Q: The target is a retrotransposon gag domain-containing protein from Smittium simulii, possibly just one domain of it. Its sequence is: MNTEHLGDGTDIDKPEIWIKKFEKLAGMNKWSDQETSDVFEFLMSGRAGEWYSNKAKMVEWTSIKKEFLAQFSA

The binder is an antibody Fv, which starts as: VH: EVQLQQSGPELEKPGASVKISCKASGYDFTSRVMNWVKQSNGKSLEWIGNIFVSINIESYNQKFKGRATLTVDKSSSTAYMQLKSLTSEDSAVYYCARFRRRSRGIDYWGQGTTLTVSS VL: DIQMTQSPASLSASVGETVTITCRASKNIGILLAWYQQKQGKSPQLLVYNADDLAEGVPSRFSGSGSGTQFSLKINSLQPEDFGSYYCQHGFNRRPTFGGGTKLEIK

A model of the two together, with the target as the first chain:
Amino acid sequence: MNTEHLGDGTDIDKPEIWIKKFEKLAGMNKWSDQETSDVFEFLMSGRAGEWYSNKAKMVEWTSIKKEFLAQFSA
Amino acid sequence: EVQLQQSGPELEKPGASVKISCKASGYDFTSRVMNWVKQSNGKSLEWIGNIFVSINIESYNQKFKGRATLTVDKSSSTAYMQLKSLTSEDSAVYYCARFRRRSRGIDYWGQGTTLTVSS
Amino acid sequence: DIQMTQSPASLSASVGETVTITCRASKNIGILLAWYQQKQGKSPQLLVYNADDLAEGVPSRFSGSGSGTQFSLKINSLQPEDFGSYYCQHGFNRRPTFGGGTKLEIK
């Protein structure tokens, strides 16, 4: 898997498209919600990493996804 | 029970290469990030690099880029760190170390592998 | 790279005292800071993650605090087993860096 293709938070063109691609990857690999959150956390860097550094206590993927889209879709 | 069991001590000459192993047990090896850390003089801790096993993403400390290579064997749940072009400054204890979820702290460390580089 | 400045480098204290070790990051790292204890000849052990969460089995006399760039580890009522070395580490951008360490010695 190529991290540049998933985005790293320094150059997110369209966060909803990024999330769709990410969730497709998670579905193909049959990740649990915990595994999905683990990979998401690892991929966060740059501006997304700064945002996530204050959200590390979130555990549910749906909550993380909602907060990410609220932050970056405007 | 999570365990990280490292290979034994190494004695090498300057200019040689070494490959240290870290066998993981008690968890899903492929779903986690394995780090490697150098400890010099029983004090200084330096991160060498890591690998997220399931997605095969490697990151390296620039100080070790080009000299350190991180690999895994998924079938044996074993991580490897190869260090080439050894100098006496590479004499240290090397740890494999697993990231905890949701913190990027390290919740399990191997027992350490002592590398001595001397002529 | 993010620099971690840990202080003091060494500290002498008596059993029963309370001590505080500090760590400063050169950049805002949110809460992604961990603390480790290392006994001589042993691997480091996680004490605190996410700035203020105690790892499993760590006594409540240990506490972490801080966010952003300023962090502290506090050890209340020191016990004989608490002497050793302590390190902070950031986890920002999946590339951890360690502080220089604090050696805590018995007075």

Where on the target does it sit?

A: On a mostly helical surface that mixes acidic and hydrophobic side chains. Every structure and outcome here is a computed prediction that no measurement has verified. H: and L: mark the binder's heavy and light chains, unprefixed residues are the target's, and numbering runs sequentially along each chain.

Q: Would a variant with H:S31E, H:R104Y, L:L32D and L:F92Y be preferred over the starting design?

A: No, the starting design is predicted to bind better. There, H:Arg104 hydrogen-bonds to the Glu41 backbone, L:Leu32 rests on Ser53, L:Phe92 covers Gly49, Glu50 and Ser53, and H:Ser31 has no lasting contact. The variant cannot be placed reliably, so its contacts are unknown and no single edit takes the blame.

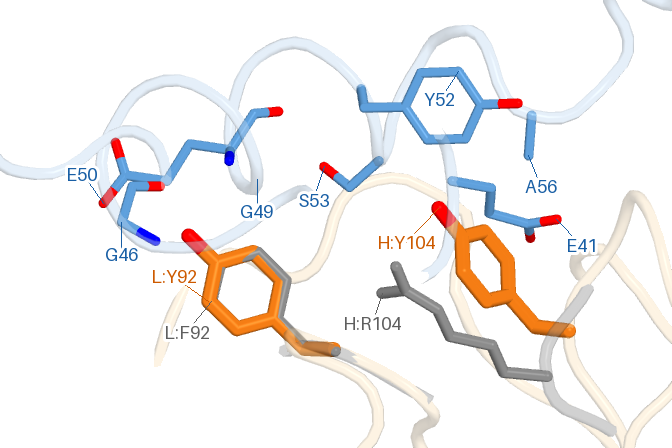
L:F92Y and H:R104Y overlaid on the earlier design's pose, with old side chains gray, new ones orange, and target residues including Glu41, Glu50 and Ser53 blue. Dashes in these pictures mark polar contacts in a single prediction; the discussion ignores those that don't recur across predictions.

Q: Should L:F92L go into the design?

A: It is optional, as predicted binding seems unaffected, so the running best stands. Leucine only grazes Gly49, Glu50 and Ser53, where phenylalanine lies snugly, suggesting that the ring's packing contributes little.

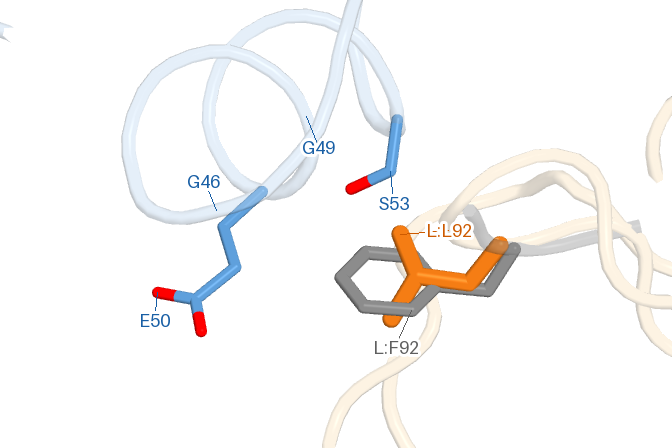
L:F92L beside target Gly46, Gly49, Glu50 and Ser53.

Q: Is L:L32D alone better, worse, or the same as the running best?

A: About the same in predicted binding, and it is not kept. Aspartate gives up most of leucine's contact with Ser53, and the H:Arg102 backbone loses its hydrogen bond to Glu41. This edit alone therefore seems insufficient to explain the first round.

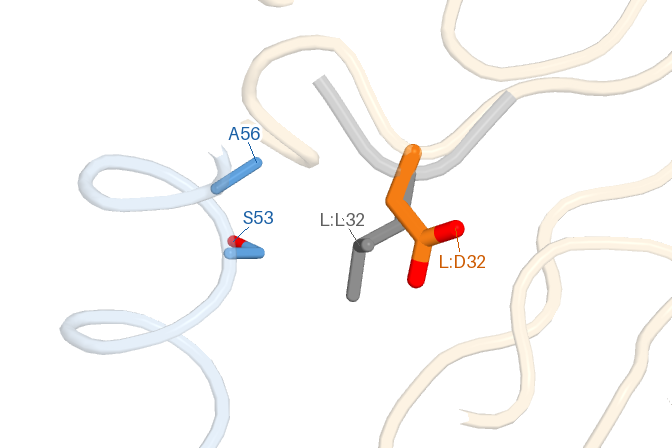
L:L32D beside target Ser53 and Ala56.

Q: What's the likely effect of L:I31L?

A: Likely no real change, so isoleucine stays. Leucine keeps the backbone-to-backbone hydrogen bond with Ser53 and still leans on Lys57. It drops the contact with Ala56, which appears dispensable.

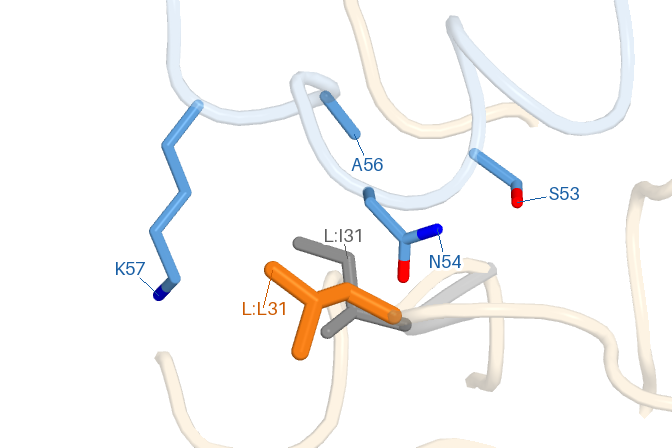
L:I31L beside target Ser53, Ala56 and Lys57.

Q: Would H:I57L be preferred over the running best?

A: No, neither is predicted to bind better, and the edit is set aside. Both isomers sit against Phe42, which seems to tolerate either branching pattern here.

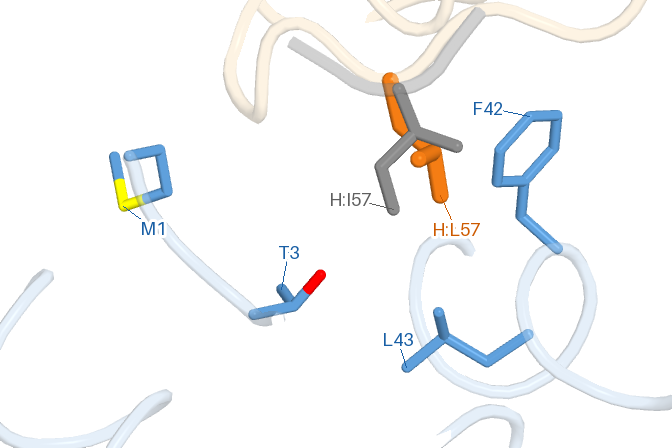
H:I57L with target Met1, Thr3, Phe42 and Leu43.

Q: Should H:R102N go in?

A: Yes, it seems to boost predicted binding, and it joins the running best. In this CDR-H3 position, arginine hydrogen-bonds to the Met58 backbone and, through its own backbone, to Glu41. Asparagine instead hydrogen-bonds to Gln34 and nestles against Val59. A short, neutral amide may fit this spot more easily than a long, flexible cation.

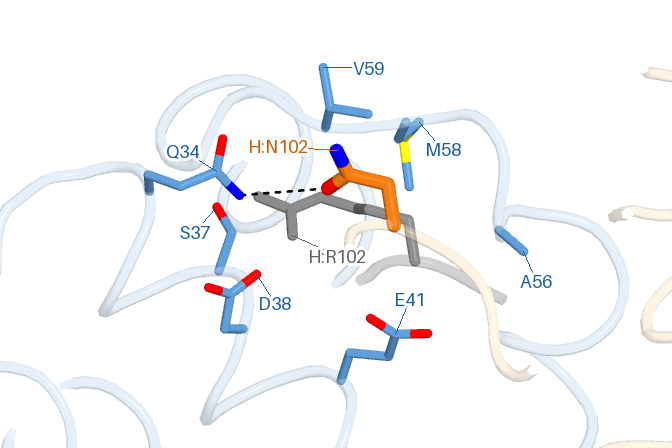
H:R102N among target residues including Gln34, Glu41, Met58 and Val59.

Q: Is H:V33T better, worse, or the same?

A: Worse, by the prediction, so valine stays. Both residues contact Phe42 from CDR-H1. Elsewhere, H:Arg104 loses its hydrogen bond to the Glu41 backbone, while H:Ser103 gains one to Glu41 and L:Leu32 reaches Ala56. Trading a methyl for a hydroxyl beside an aromatic ring may be costly, at least with the present neighbors.

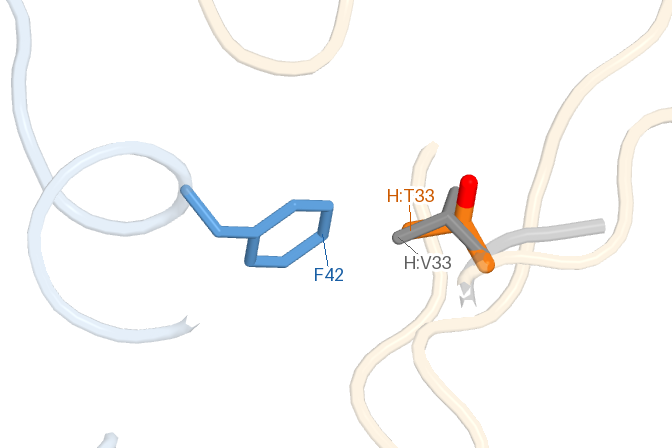
H:V33T beside target Phe42.

Q: What's the likely effect of H:F52L, L:I31A, L:L32V and L:R94M together?

A: A large predicted loss in binding, so none is kept. In the running best, H:Phe52 spans Asp38, Val39 and Phe42, L:Arg94 also meets Phe42, and L:Ile31 and L:Leu32 hold the region around Ser53. Trimming side chains at both patches may remove too much support, but the variant has no dependable pose to confirm that.

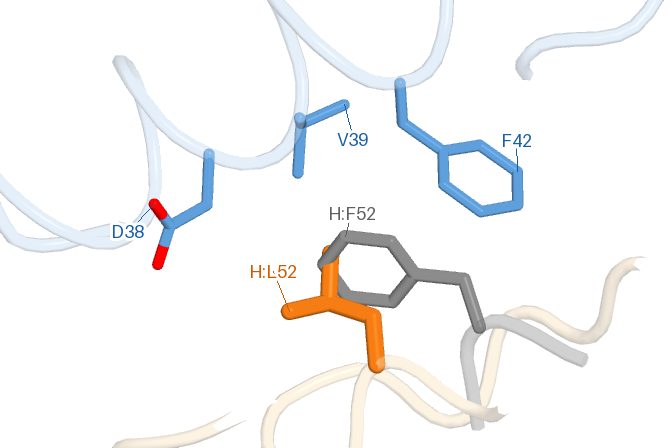
H:F52L beside target Asp38, Val39 and Phe42.

Q: Would a variant with H:S54L, H:I57V and L:F92L be preferred?

A: Yes, it is predicted to bind better and becomes the running best. H:Ser54 in CDR-H2 only brushes Met1, whereas leucine settles against Trp31 and Glu35. H:Val57 keeps the Phe42 contact, L:Leu92 merely skims Gly49 and Ser53, and L:Leu32 picks up Ala56. Since L:F92L is neutral in its earlier round, new hydrophobic contact with Trp31 is a plausible cause, though H:S54L is not isolated.

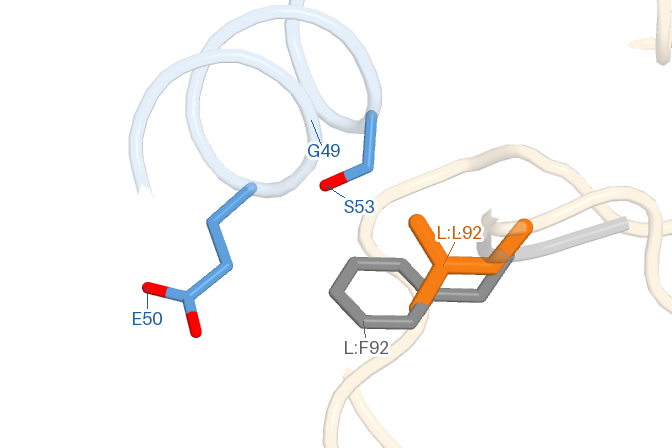
L:F92L beside target Gly49, Glu50 and Ser53.

Q: Should H:D28L go in?

A: No, it seems to undermine predicted binding. H:Asp28 in CDR-H1 lies near the similarly charged Glu35, while leucine finds no stable partner. The backbones of H:Asn102 and H:Ser103 also gain hydrogen bonds to Glu41. Removing a repulsion would ordinarily help, so the contacts do not explain this result.

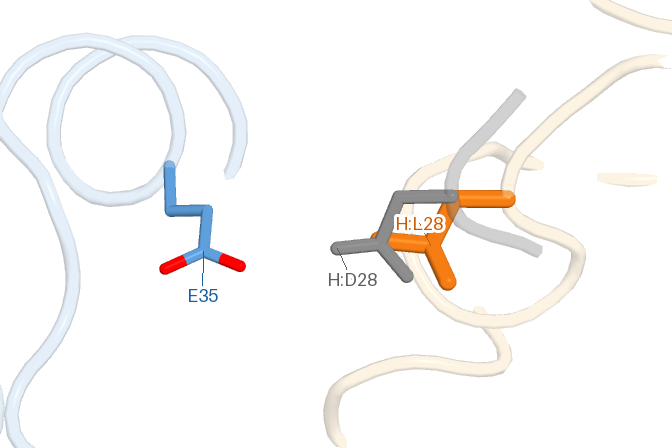
H:D28L beside target Glu35.

Q: Is L:I31A on its own better, worse, or the same?

A: Predicted binding is worse, and the edit is dropped. Isoleucine in CDR-L1 rests on Ala56 and Lys57 and shares a backbone hydrogen bond with Ser53. Alanine scarcely reaches Ser53, and the salt bridge from L:Asp52 to Lys57 disappears, although H:Asn102 and H:Ser103 gain backbone bonds to Glu41. Given that leucine is tolerated, a sizable aliphatic side chain probably keeps this region seated.

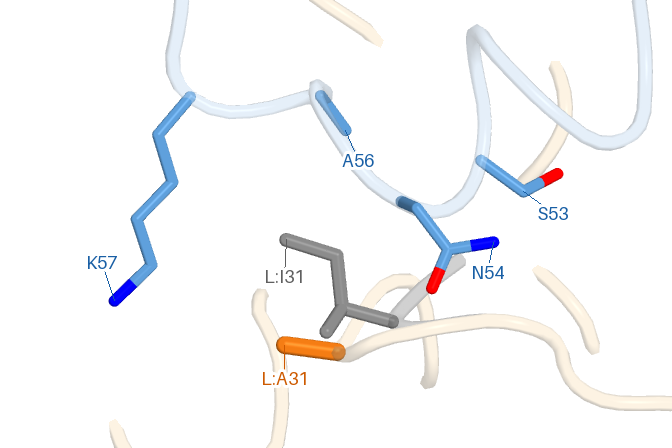
L:I31A beside target Ser53, Ala56 and Lys57.

Q: What's the likely effect of H:V33I, H:N50I, H:R104I and L:R94V?

A: A large loss in binding is expected, so the running best stands. Before the edits, H:Arg104 forms a salt bridge with Glu41 and hydrogen-bonds to Tyr52 and the Ala56 backbone. H:Val33 and L:Arg94 press against Phe42, which H:Asn50 touches lightly. An isoleucine side chain cannot replace arginine's polar bonds, which may matter, but the variant's placement is uncertain and the edits cannot be separated.

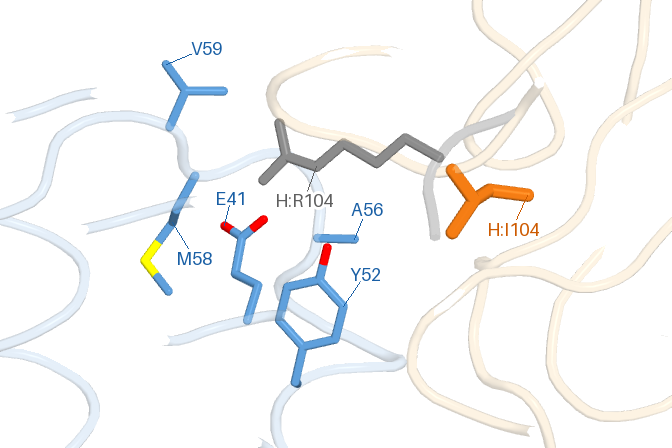
H:R104I overlaid on the earlier design's pose, with target residues including Glu41, Tyr52 and Ala56.

Q: Would a variant with H:L54S, H:I55V, H:V57I and H:N102R be preferred?

A: No, the running best is predicted to bind better and stays. H:Ser54 loses leucine's packing against Trp31 and Glu35. H:Ile55 reaches Thr3, Trp31, Val39 and Phe42, but valine retains only Trp31. H:Ile57 still meets Phe42.

H:Arg102 trades asparagine's contacts with Asp38 for hydrogen bonds to the backbones of Glu41, Phe42 and Met44. Meanwhile, H:Arg101 loses its packing with Gln34, as do L:Ile31 and L:Leu32 with Ala56. The loss fits with undoing earlier gains and thinning the hydrophobic face of CDR-H2, though each edit's share is unknown.

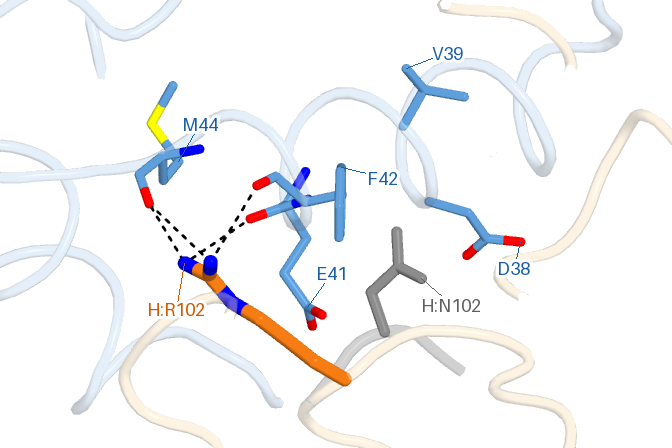
H:N102R among target residues including Asp38, Glu41, Phe42 and Met44.

Q: Should H:V33T, H:F52H, H:F99R and H:I106M go in together?

A: Yes, they seem to boost predicted binding, and all are carried forward. H:Phe99 in CDR-H3 has no persistent contact, but arginine forms salt bridges with Asp38 and Glu41 and hydrogen-bonds to the Asp38 backbone. H:His52 keeps a ring against Phe42 while replacing phenylalanine's packing against Asp38 and Val39 with a hydrogen bond to Asp38. H:Thr33 still meets Phe42, and H:Met106, like the isoleucine it replaces, has no steady partner on the target.

Elsewhere, H:Ser31 gains contact with Glu35 and L:Arg94 with Leu43, while H:Ile55 leaves Thr3 and L:Leu32 leaves Ala56. Better pairing with the acidic patch is a reasonable explanation, but the credit belongs to the set. H:V33T, unfavorable alone, may be either outweighed or better suited to its new neighbors.

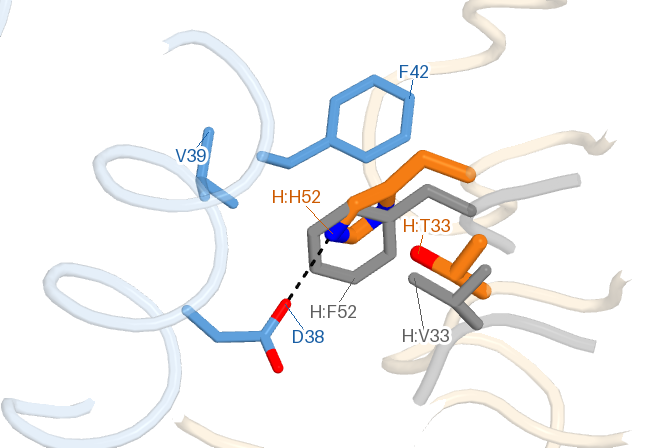
H:F52H and H:V33T beside target Asp38, Val39 and Phe42.

Q: Is a variant with L:I31Y, L:L32Y and L:N93Y better, worse, or the same?

A: Far worse in predicted binding, so it is not kept. L:Tyr31 stays against Lys57 and hydrogen-bonds to the Lys55 backbone, but loses the backbone bond with Ser53. L:Tyr32 adds contact with Tyr52 and a hydrogen bond to Glu41. L:Tyr93 swaps a bond to the Gly46 backbone for one to Glu50 and lies along Ser45 and Gly46.

The heavy chain, however, loses the packing of H:Ser31 with Glu35 and of H:Arg101 with Asp38, plus the bond from H:Arg99 to the Asp38 backbone. The bulky rings may make their local contacts at the price of shifting the whole interface.

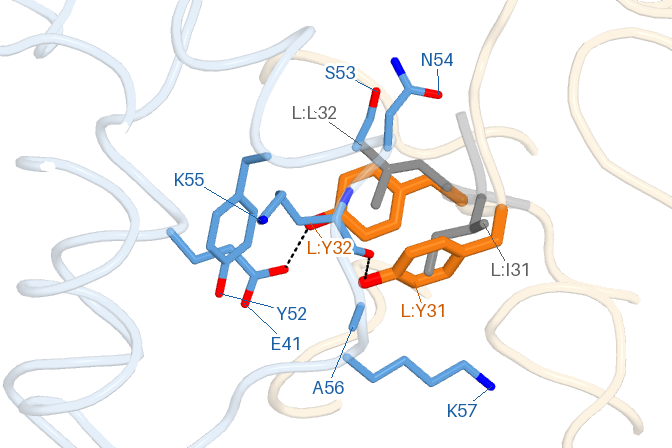
L:I31Y and L:L32Y among target residues including Glu41, Tyr52, Ser53, Lys55 and Lys57.

Q: What's the likely effect of L:R95L?

A: Likely no real change, so arginine stays. Neither residue at this CDR-L3 position engages the target consistently, and H:Ile55 regains Thr3 without evident benefit.

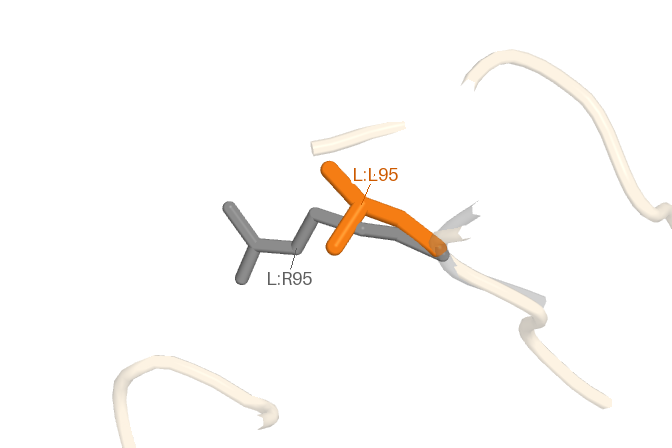
L:R95L, with no target residue near enough to be drawn.

Q: Which design is best overall?

A: The one carrying H:V33T, H:F52H, H:S54L, H:I57V, H:F99R, H:R102N, H:I106M and L:F92L. It is predicted to bind far better than the start, with moderate confidence in the modelled interface. Its sequence is: VH: EVQLQQSGPELEKPGASVKISCKASGYDFTSRTMNWVKQSNGKSLEWIGNIHVLINVESYNQKFKGRATLTVDKSSSTAYMQLKSLTSEDSAVYYCARRRRNSRGMDYWGQGTTLTVSS VL: DIQMTQSPASLSASVGETVTITCRASKNIGILLAWYQQKQGKSPQLLVYNADDLAEGVPSRFSGSGSGTQFSLKINSLQPEDFGSYYCQHGLNRRPTFGGGTKLEIK

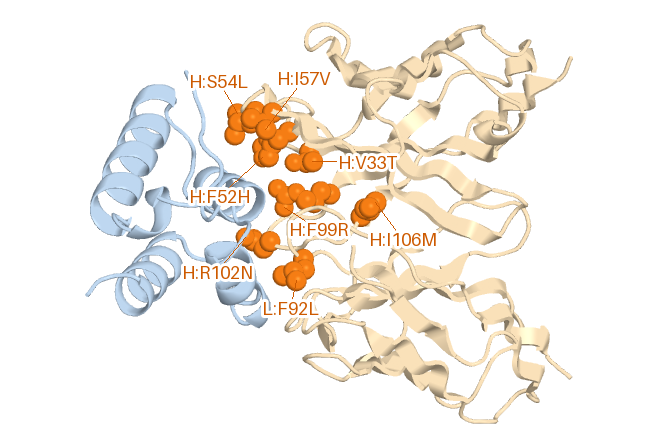
The whole final complex, with the target pale blue, the binder pale orange, and side chains that differ from the start as orange spheres.

Q: What does this target want from a binder?

A: The predictions favor positive charges and hydrogen-bonding groups facing Asp38 and Glu41, supplied by H:Arg99, H:Arg101, H:Arg104 and H:His52. Charge is not preferred everywhere, since the compact H:Asn102 does better than arginine. They also favor hydrophobic cover over Trp31 and Val39 from H:Leu54 and H:Ile55, with Phe42 surrounded by H:Thr33, H:His52, H:Ile55, H:Val57 and L:Arg94. On the light chain, they favor L:Ile31 or a leucine holding the backbone bond to Ser53, with L:Asp52 and L:Asp53 pairing with Lys57.

They argue against shrinking L:Ile31 to alanine, crowding the light-chain loops with tyrosines, replacing H:Asp28 with leucine, or making H:V33T alone. Every combination that removes H:Arg104 or L:Arg94 also fares worse, so both are prudent to keep, although neither is changed in isolation.